Nanobody designs against a fungal acyl carrier protein

The nanobody covers a helical stretch and the adjoining loop of an acyl carrier protein from Dikarya, a surface where acidic side chains surround a few nonpolar ones. All structures and binding effects described here are computed, and none has been measured.

Target sequence: MFRLAVRSARVQMARAPVAAAIVRAPVRFYAVAPITKEEVTSRAFEALKTVAALQESKLTLEANFQKDLGLDSLDTVEALVALEEEFDLEIPDKISDEIKTVGEAVDYIYEEERKL

Starting nanobody: QLQLVESGGGLVQPGGSLRLSCEASGFTFRLGVMGWYRQAPGKQRELVAFIKRSGRTDYADSVKGRFTISRDNAKNTVYLQMNSLRPEDTAIYYCATSWRGRGRLTEEDAYWGKGTPVTVSS

Here is the predicted structure of the unmutated complex.
């Protein structure tokens, strides 16, 4: 049983009992807090560790995929694909070509996640 | 040249099982989102299941619990195990990929095989 789409939007937040007379079901009761850059970073690092070439690497926001982490071009594409899969988004090829560091990828994702 | 070759289709009775295979070539298979679409006569093509680079899967509601998608990167092959087949599963099943691996398999960006027919009939 696969429930990927159901869990991707969840952040567990409790709110004060505003309008207590309106008892909302727990589903959708919580106001979803805006995603933080810290949360994006944490999820990005976990996603990047699924890339075989990065499993033993020390990931930092400053790390350059090719120069510091030693990825070739194909592995760099795989790293960006791993991030796209985790965040359910597409990074345009123009942007992918400009992204050199983990932090640049995180910055792009964070800005995309904030757009609604 | 990108190629997707489906096999394993056929005629089966309701409640039966089939396993579809799709061999892929002409791209870096391990990076691609792989999936299956189907098209019944007179209907639009619909997504059945996909599997991401990570191994994460998703299924159409109509097949959840009955169908299982899997991949073997060493053989450049994606599989669809179809159990508890019903007459409404009758369709041509198409293997599909978005080999650029943009996290989703969309009809607009997908490359398709020729399809393998599946008939579920009493």

Residues are numbered sequentially along each chain, without an antibody numbering scheme. Each design is made from the current lead and compared with it, beginning with the starting nanobody.

The first design changes two CDR3 arginines through R100S and R104Y. R100 only grazes target V81 and D93, and R104 has no consistent partner. Introduced into this binder, the pair is a predicted setback for binding. The variant has no reliable pose. Losing two positive charges near an acidic surface may matter, but neither change can be singled out.

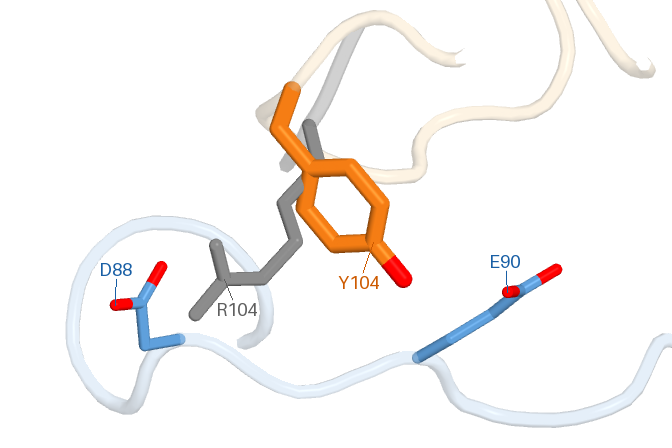
R104Y is overlaid on the earlier pose near target D88 and E90, with the old side chain gray, the new one orange and target residues blue. Throughout, dashed lines are the polar contacts of just the one model drawn; the discussion ignores those that don't recur across predictions.

L31N replaces a CDR1 leucine that rests against target L74 and E78. Taken alone, the variant is expected to bind less tightly than the current lead. Its placement is uncertain, but polar asparagine is probably a poor partner for the target's leucine and the carbon stem of its glutamate.

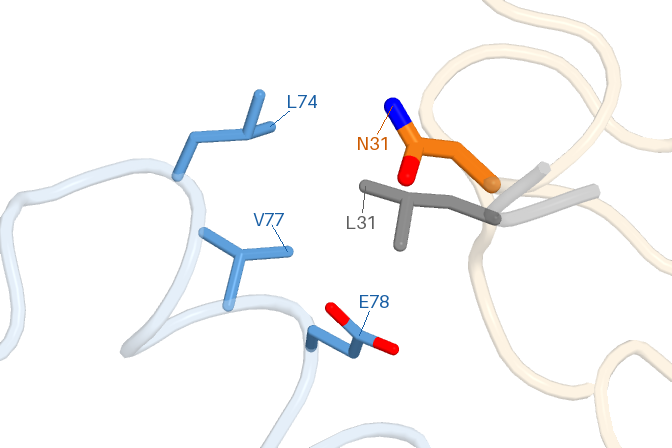
L31N is overlaid on the earlier pose beside target L74, V77 and E78.

D58F alters a CDR2 residue with no lasting contact, while R102K replaces a CDR3 arginine lying against target E90. This combination tends to worsen predicted binding. No dependable pose emerges to explain it, and since lysine keeps the positive charge, the cost could lie in its shape or in the new phenylalanine.

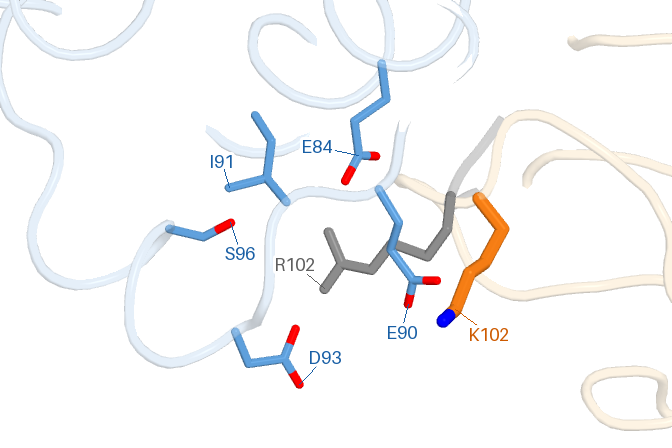
R102K is overlaid on the earlier pose near target E84, E90 and D93.

S54K replaces a CDR2 serine that hydrogen bonds to target E85 through both backbone and side chain. In this binder, the change is a computed setback for binding. The new contacts are unresolved, but a long lysine, despite its complementary charge, probably cannot reproduce the serine's close hydrogen bonding.

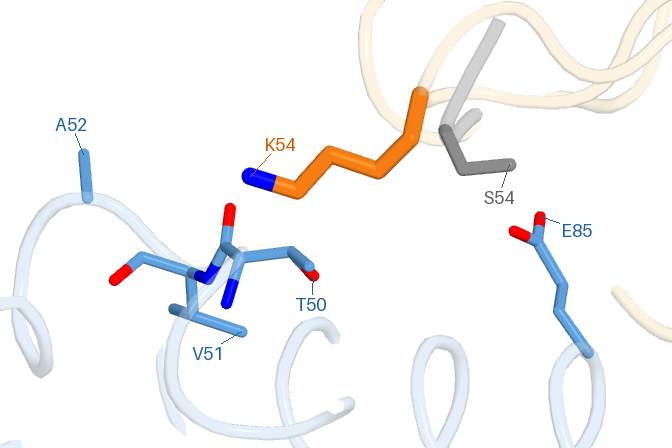
S54K is overlaid on the earlier pose near target T50, V51 and E85.

G103I adds a side chain where a CDR3 glycine just brushes target E84 and D88. On its own, the variant is predicted to bind more tightly, and it becomes the current lead. I103 lies against target E84, E85, D88, L89 and E90. Binder R53 loses its hydrogen bond to target T50 but gains packing and a salt bridge with E85, while binder R102 reaches target V81. Replacing glycine may both fill a gap and steady the loop.

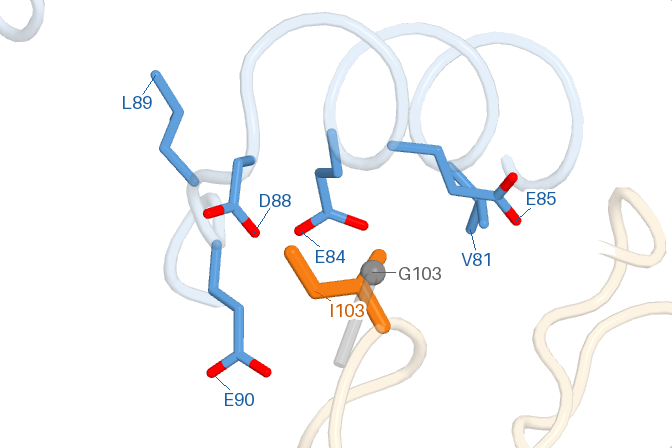
G103I is shown among target V81, E84, E85, D88, L89 and E90.

Consider R53N, at a CDR2 arginine that forms salt bridges with target E78 and E85, presses against V81, A82 and E85, and makes a backbone hydrogen bond to E85. The change greatly worsens predicted binding. No pose is trustworthy, but a short, neutral asparagine presumably cannot span the two glutamates.

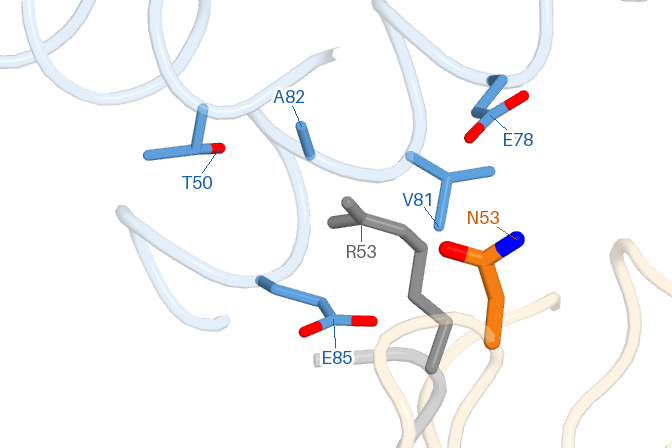
R53N is shown with target E78, V81, A82 and E85.

R30H replaces the CDR1 arginine that makes salt bridges to target D75 and E78. Introduced here, it is a large predicted setback. The variant cannot be placed with confidence. Histidine is shorter and mostly uncharged at neutral pH, so it probably sustains neither bridge.

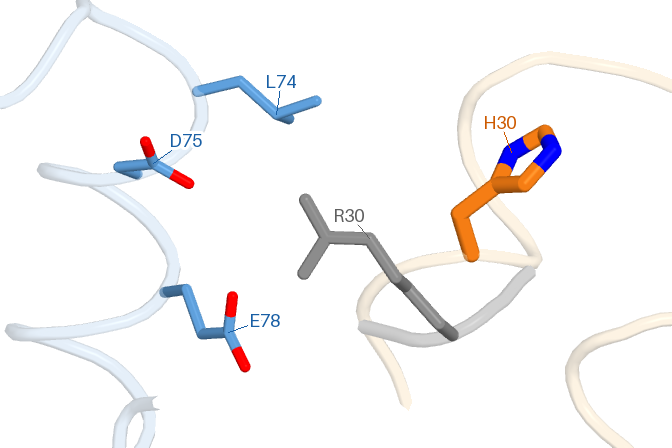
R30H is overlaid on the earlier pose beside target L74, D75 and E78.

L31F and R102G come together, at a leucine touching target L74, V77 and E78 and an arginine touching target V81. The variant is expected to bind far less tightly than the current lead. Its pose is unsettled. Phenylalanine might crowd the helix, and glycine might sacrifice packing and loosen CDR3, but their effects cannot be separated.

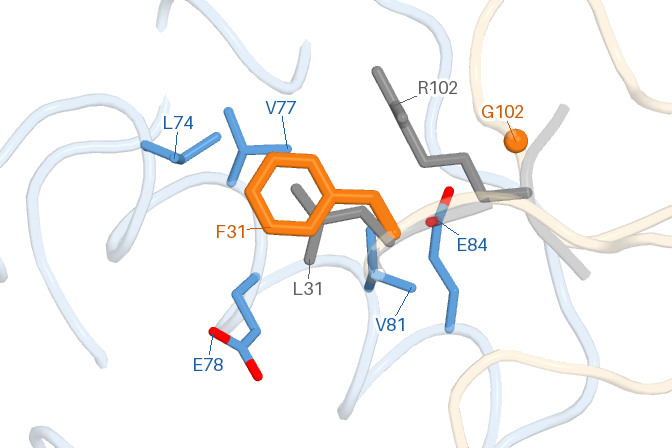
L31F and R102G are overlaid on the earlier pose near target L74, V77, E78 and V81.

Now take R102N with I103T, where the arginine meets target V81 and the isoleucine covers target E84, E85 and D88 through E90. The pair tends to worsen modelled binding. N102 sits against target E90 instead, and T103 only skims the isoleucine's former partners. Binder R53 also rearranges, trading its packing against target A82 and E85 for contacts with T50 and E78. Thinner packing by CDR3 is a plausible cause.

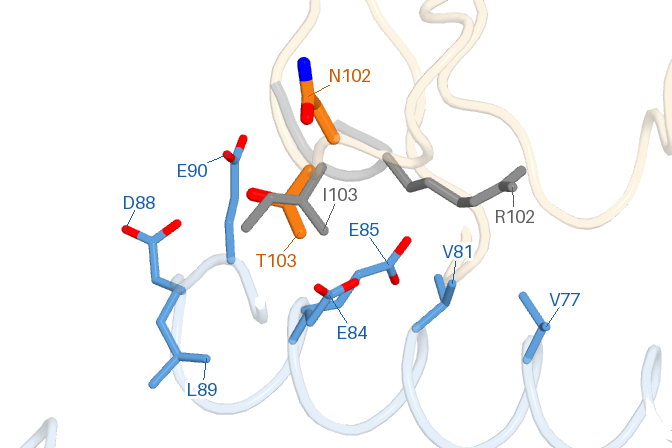
R102N and I103T are shown with target V81, E84, E85, D88, L89 and E90.

L31D and I103R put charges in place of the leucine on target L74, V77 and E78 and the isoleucine at the junction of the target's helix and loop. Together they are a major predicted setback. No credible pose results. Aspartate may be repelled by target E78, and arginine may be too large for its site.

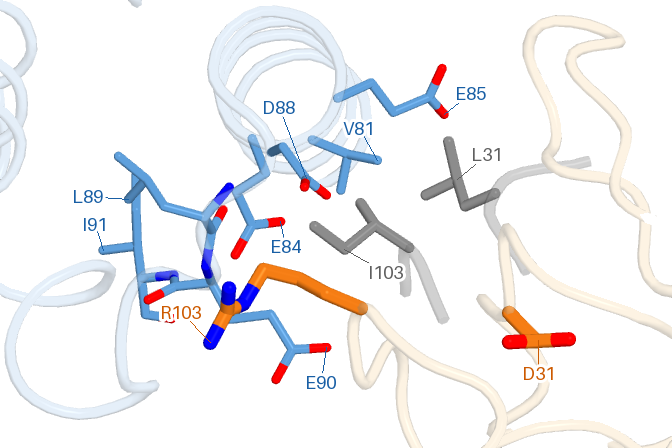
L31D and I103R are overlaid on the earlier pose, with target E84, E85, D88 and E90.

G32A changes a CDR1 glycine with no regular contact, and R102Y changes the arginine on target V81. This variant is predicted to bind more tightly, so both changes enter the current lead. In a shifted pose, Y102 covers target V77 as well as V81, A32 still has no partner, and binder L31 loses its contact with target L74. An aromatic ring plausibly suits the two valines, although the alanine could contribute by shaping CDR1.

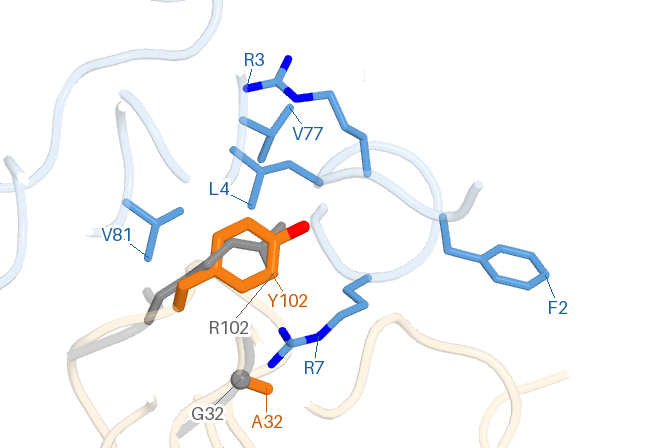
R102Y and G32A are shown with target R7, V77 and V81, with the old binder overlaid on the new pose.

Consider I103A, which trims the isoleucine touching target E84, E85, D88, L89 and E90. It leaves predicted binding about the same, and the current lead keeps isoleucine. The pose moves, A103 retains only target E84, and binder R104 loses a hydrogen bond to target D88 and a salt bridge to E90. Binder D109 also approaches the like-charged target E90. These contacts do not explain the even result, which suggests that having a small nonpolar residue in place of glycine matters more than broad coverage.

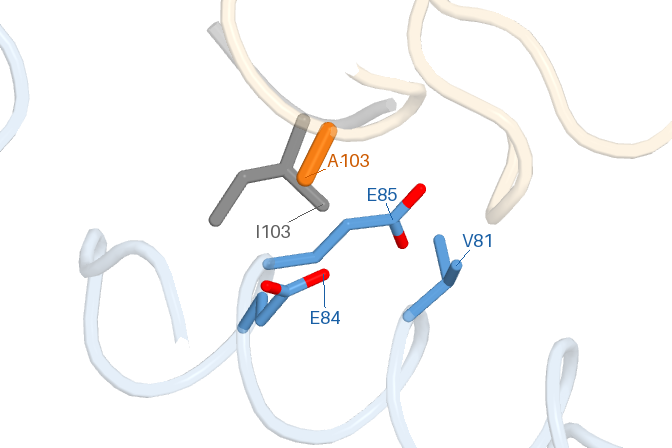
I103A is shown with target V81, E84 and E85, with the old binder overlaid on the new pose.

V33I alters a CDR1 valine without a steady partner, and W99L replaces a CDR3 tryptophan that grazes target R7 and V11. Introduced into this binder, the pair is a predicted improvement, and both are carried forward. Neither new residue makes a lasting contact, and binder R53 leaves target A82 as the pose shifts. The contacts do not account for the gain, which might come from loop shape.

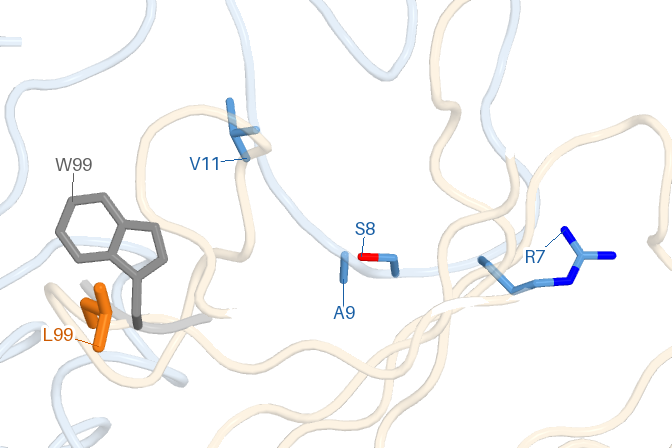
W99L is shown with target R7, S8, A9 and V11.

S54R and I103L replace the serine bonded to target E85 and the isoleucine lying across target E84, E85 and the following loop. The variant is expected to bind far less tightly than the current lead. Its placement is unclear. Arginine may be too long at binder position 54, as lysine seems to be, though leucine's different branching could also contribute.

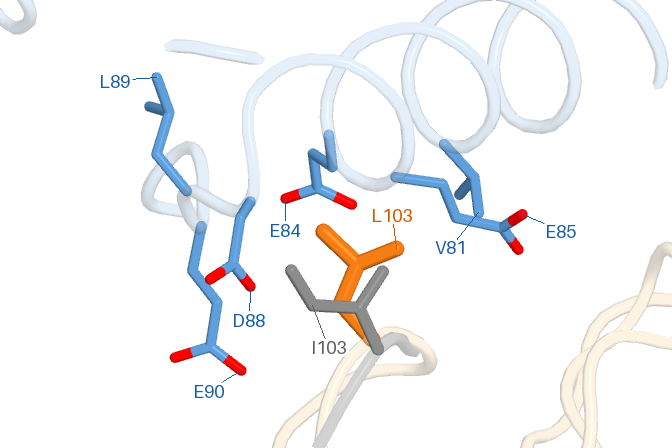
I103L is overlaid on the earlier pose among target E84, E85, D88, L89 and E90.

Take T28R with Y102F, where the CDR1 threonine touches target L74 and the tyrosine touches target V77 and V81. The pair tends to worsen computed binding. In the shifted pose R28 still meets target L74, F102 keeps only target V81, and binder R53 moves from target V81 to A82. Reduced coverage of the valines may be responsible, but neither change is tested alone.

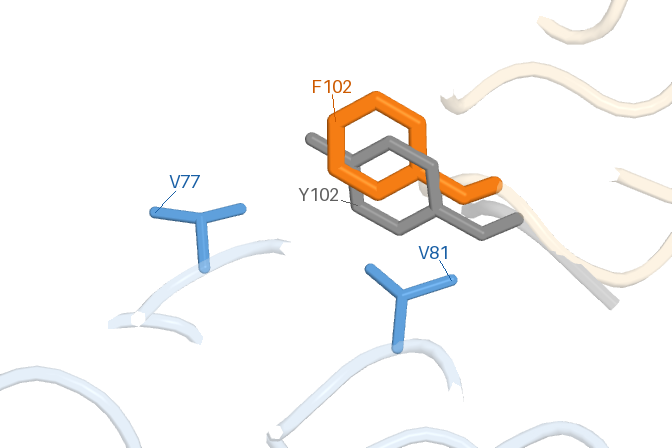
Y102F is shown with target V77 and V81, with the old binder overlaid on the new pose.

R30H and Y102R replace the arginine that bridges target D75 and E78 while leaning on L74, and the tyrosine over target V77 and V81. In this binder they are a large predicted setback. H30 makes only glancing contact with target L74 and E78, and R102 keeps V81 alone. The lost salt bridges probably account for much of this, given the result for R30H by itself.

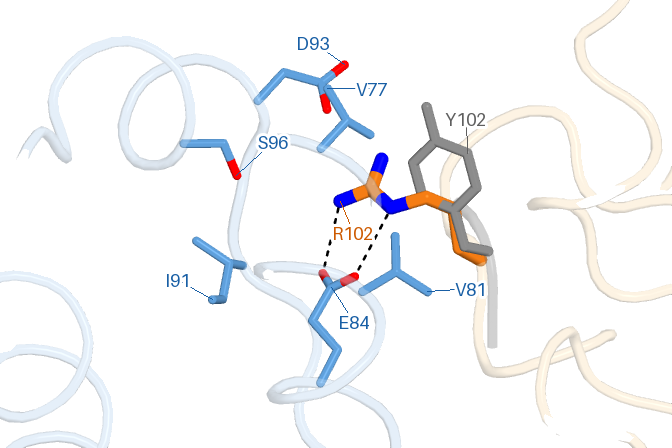
Y102R is shown with target V77, V81 and E84.

The best design overall carries G32A, V33I, W99L, R102Y and G103I. It is predicted to bind far better than the starting nanobody, with moderate confidence in the modelled interface.

Final nanobody: QLQLVESGGGLVQPGGSLRLSCEASGFTFRLAIMGWYRQAPGKQRELVAFIKRSGRTDYADSVKGRFTISRDNAKNTVYLQMNSLRPEDTAIYYCATSLRGYIRLTEEDAYWGKGTPVTVSS

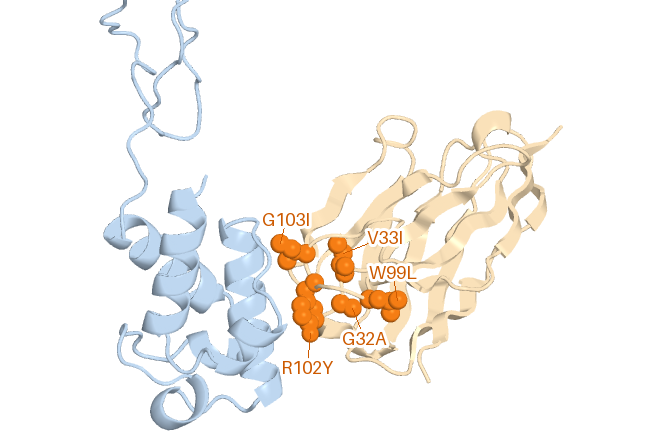
The final complex is shown with the target pale blue, the binder pale orange and the side chains that differ from the start as orange spheres.

Against this target, the predictions favor arginines at binder positions 30 and 53, reaching target D75, E78 and E85, and a small hydrogen-bonding serine at 54. The nonpolar strip of target L74, V77 and V81 appears best served by binder L31 and Y102, with T28 at its edge. Binder position 103 favors isoleucine or alanine over glycine, and neighboring R104 pairs with target D88. Binder A32, I33 and L99 belong to improved designs, but their individual roles are unknown.

The predictions argue against shortening the arginines at 30 and 53, making position 31 polar, or putting a long side chain at 54. Although the surface is acidic, no design that introduces a new positive side chain improves predicted binding, so charge seems useful only where the side chain also fits.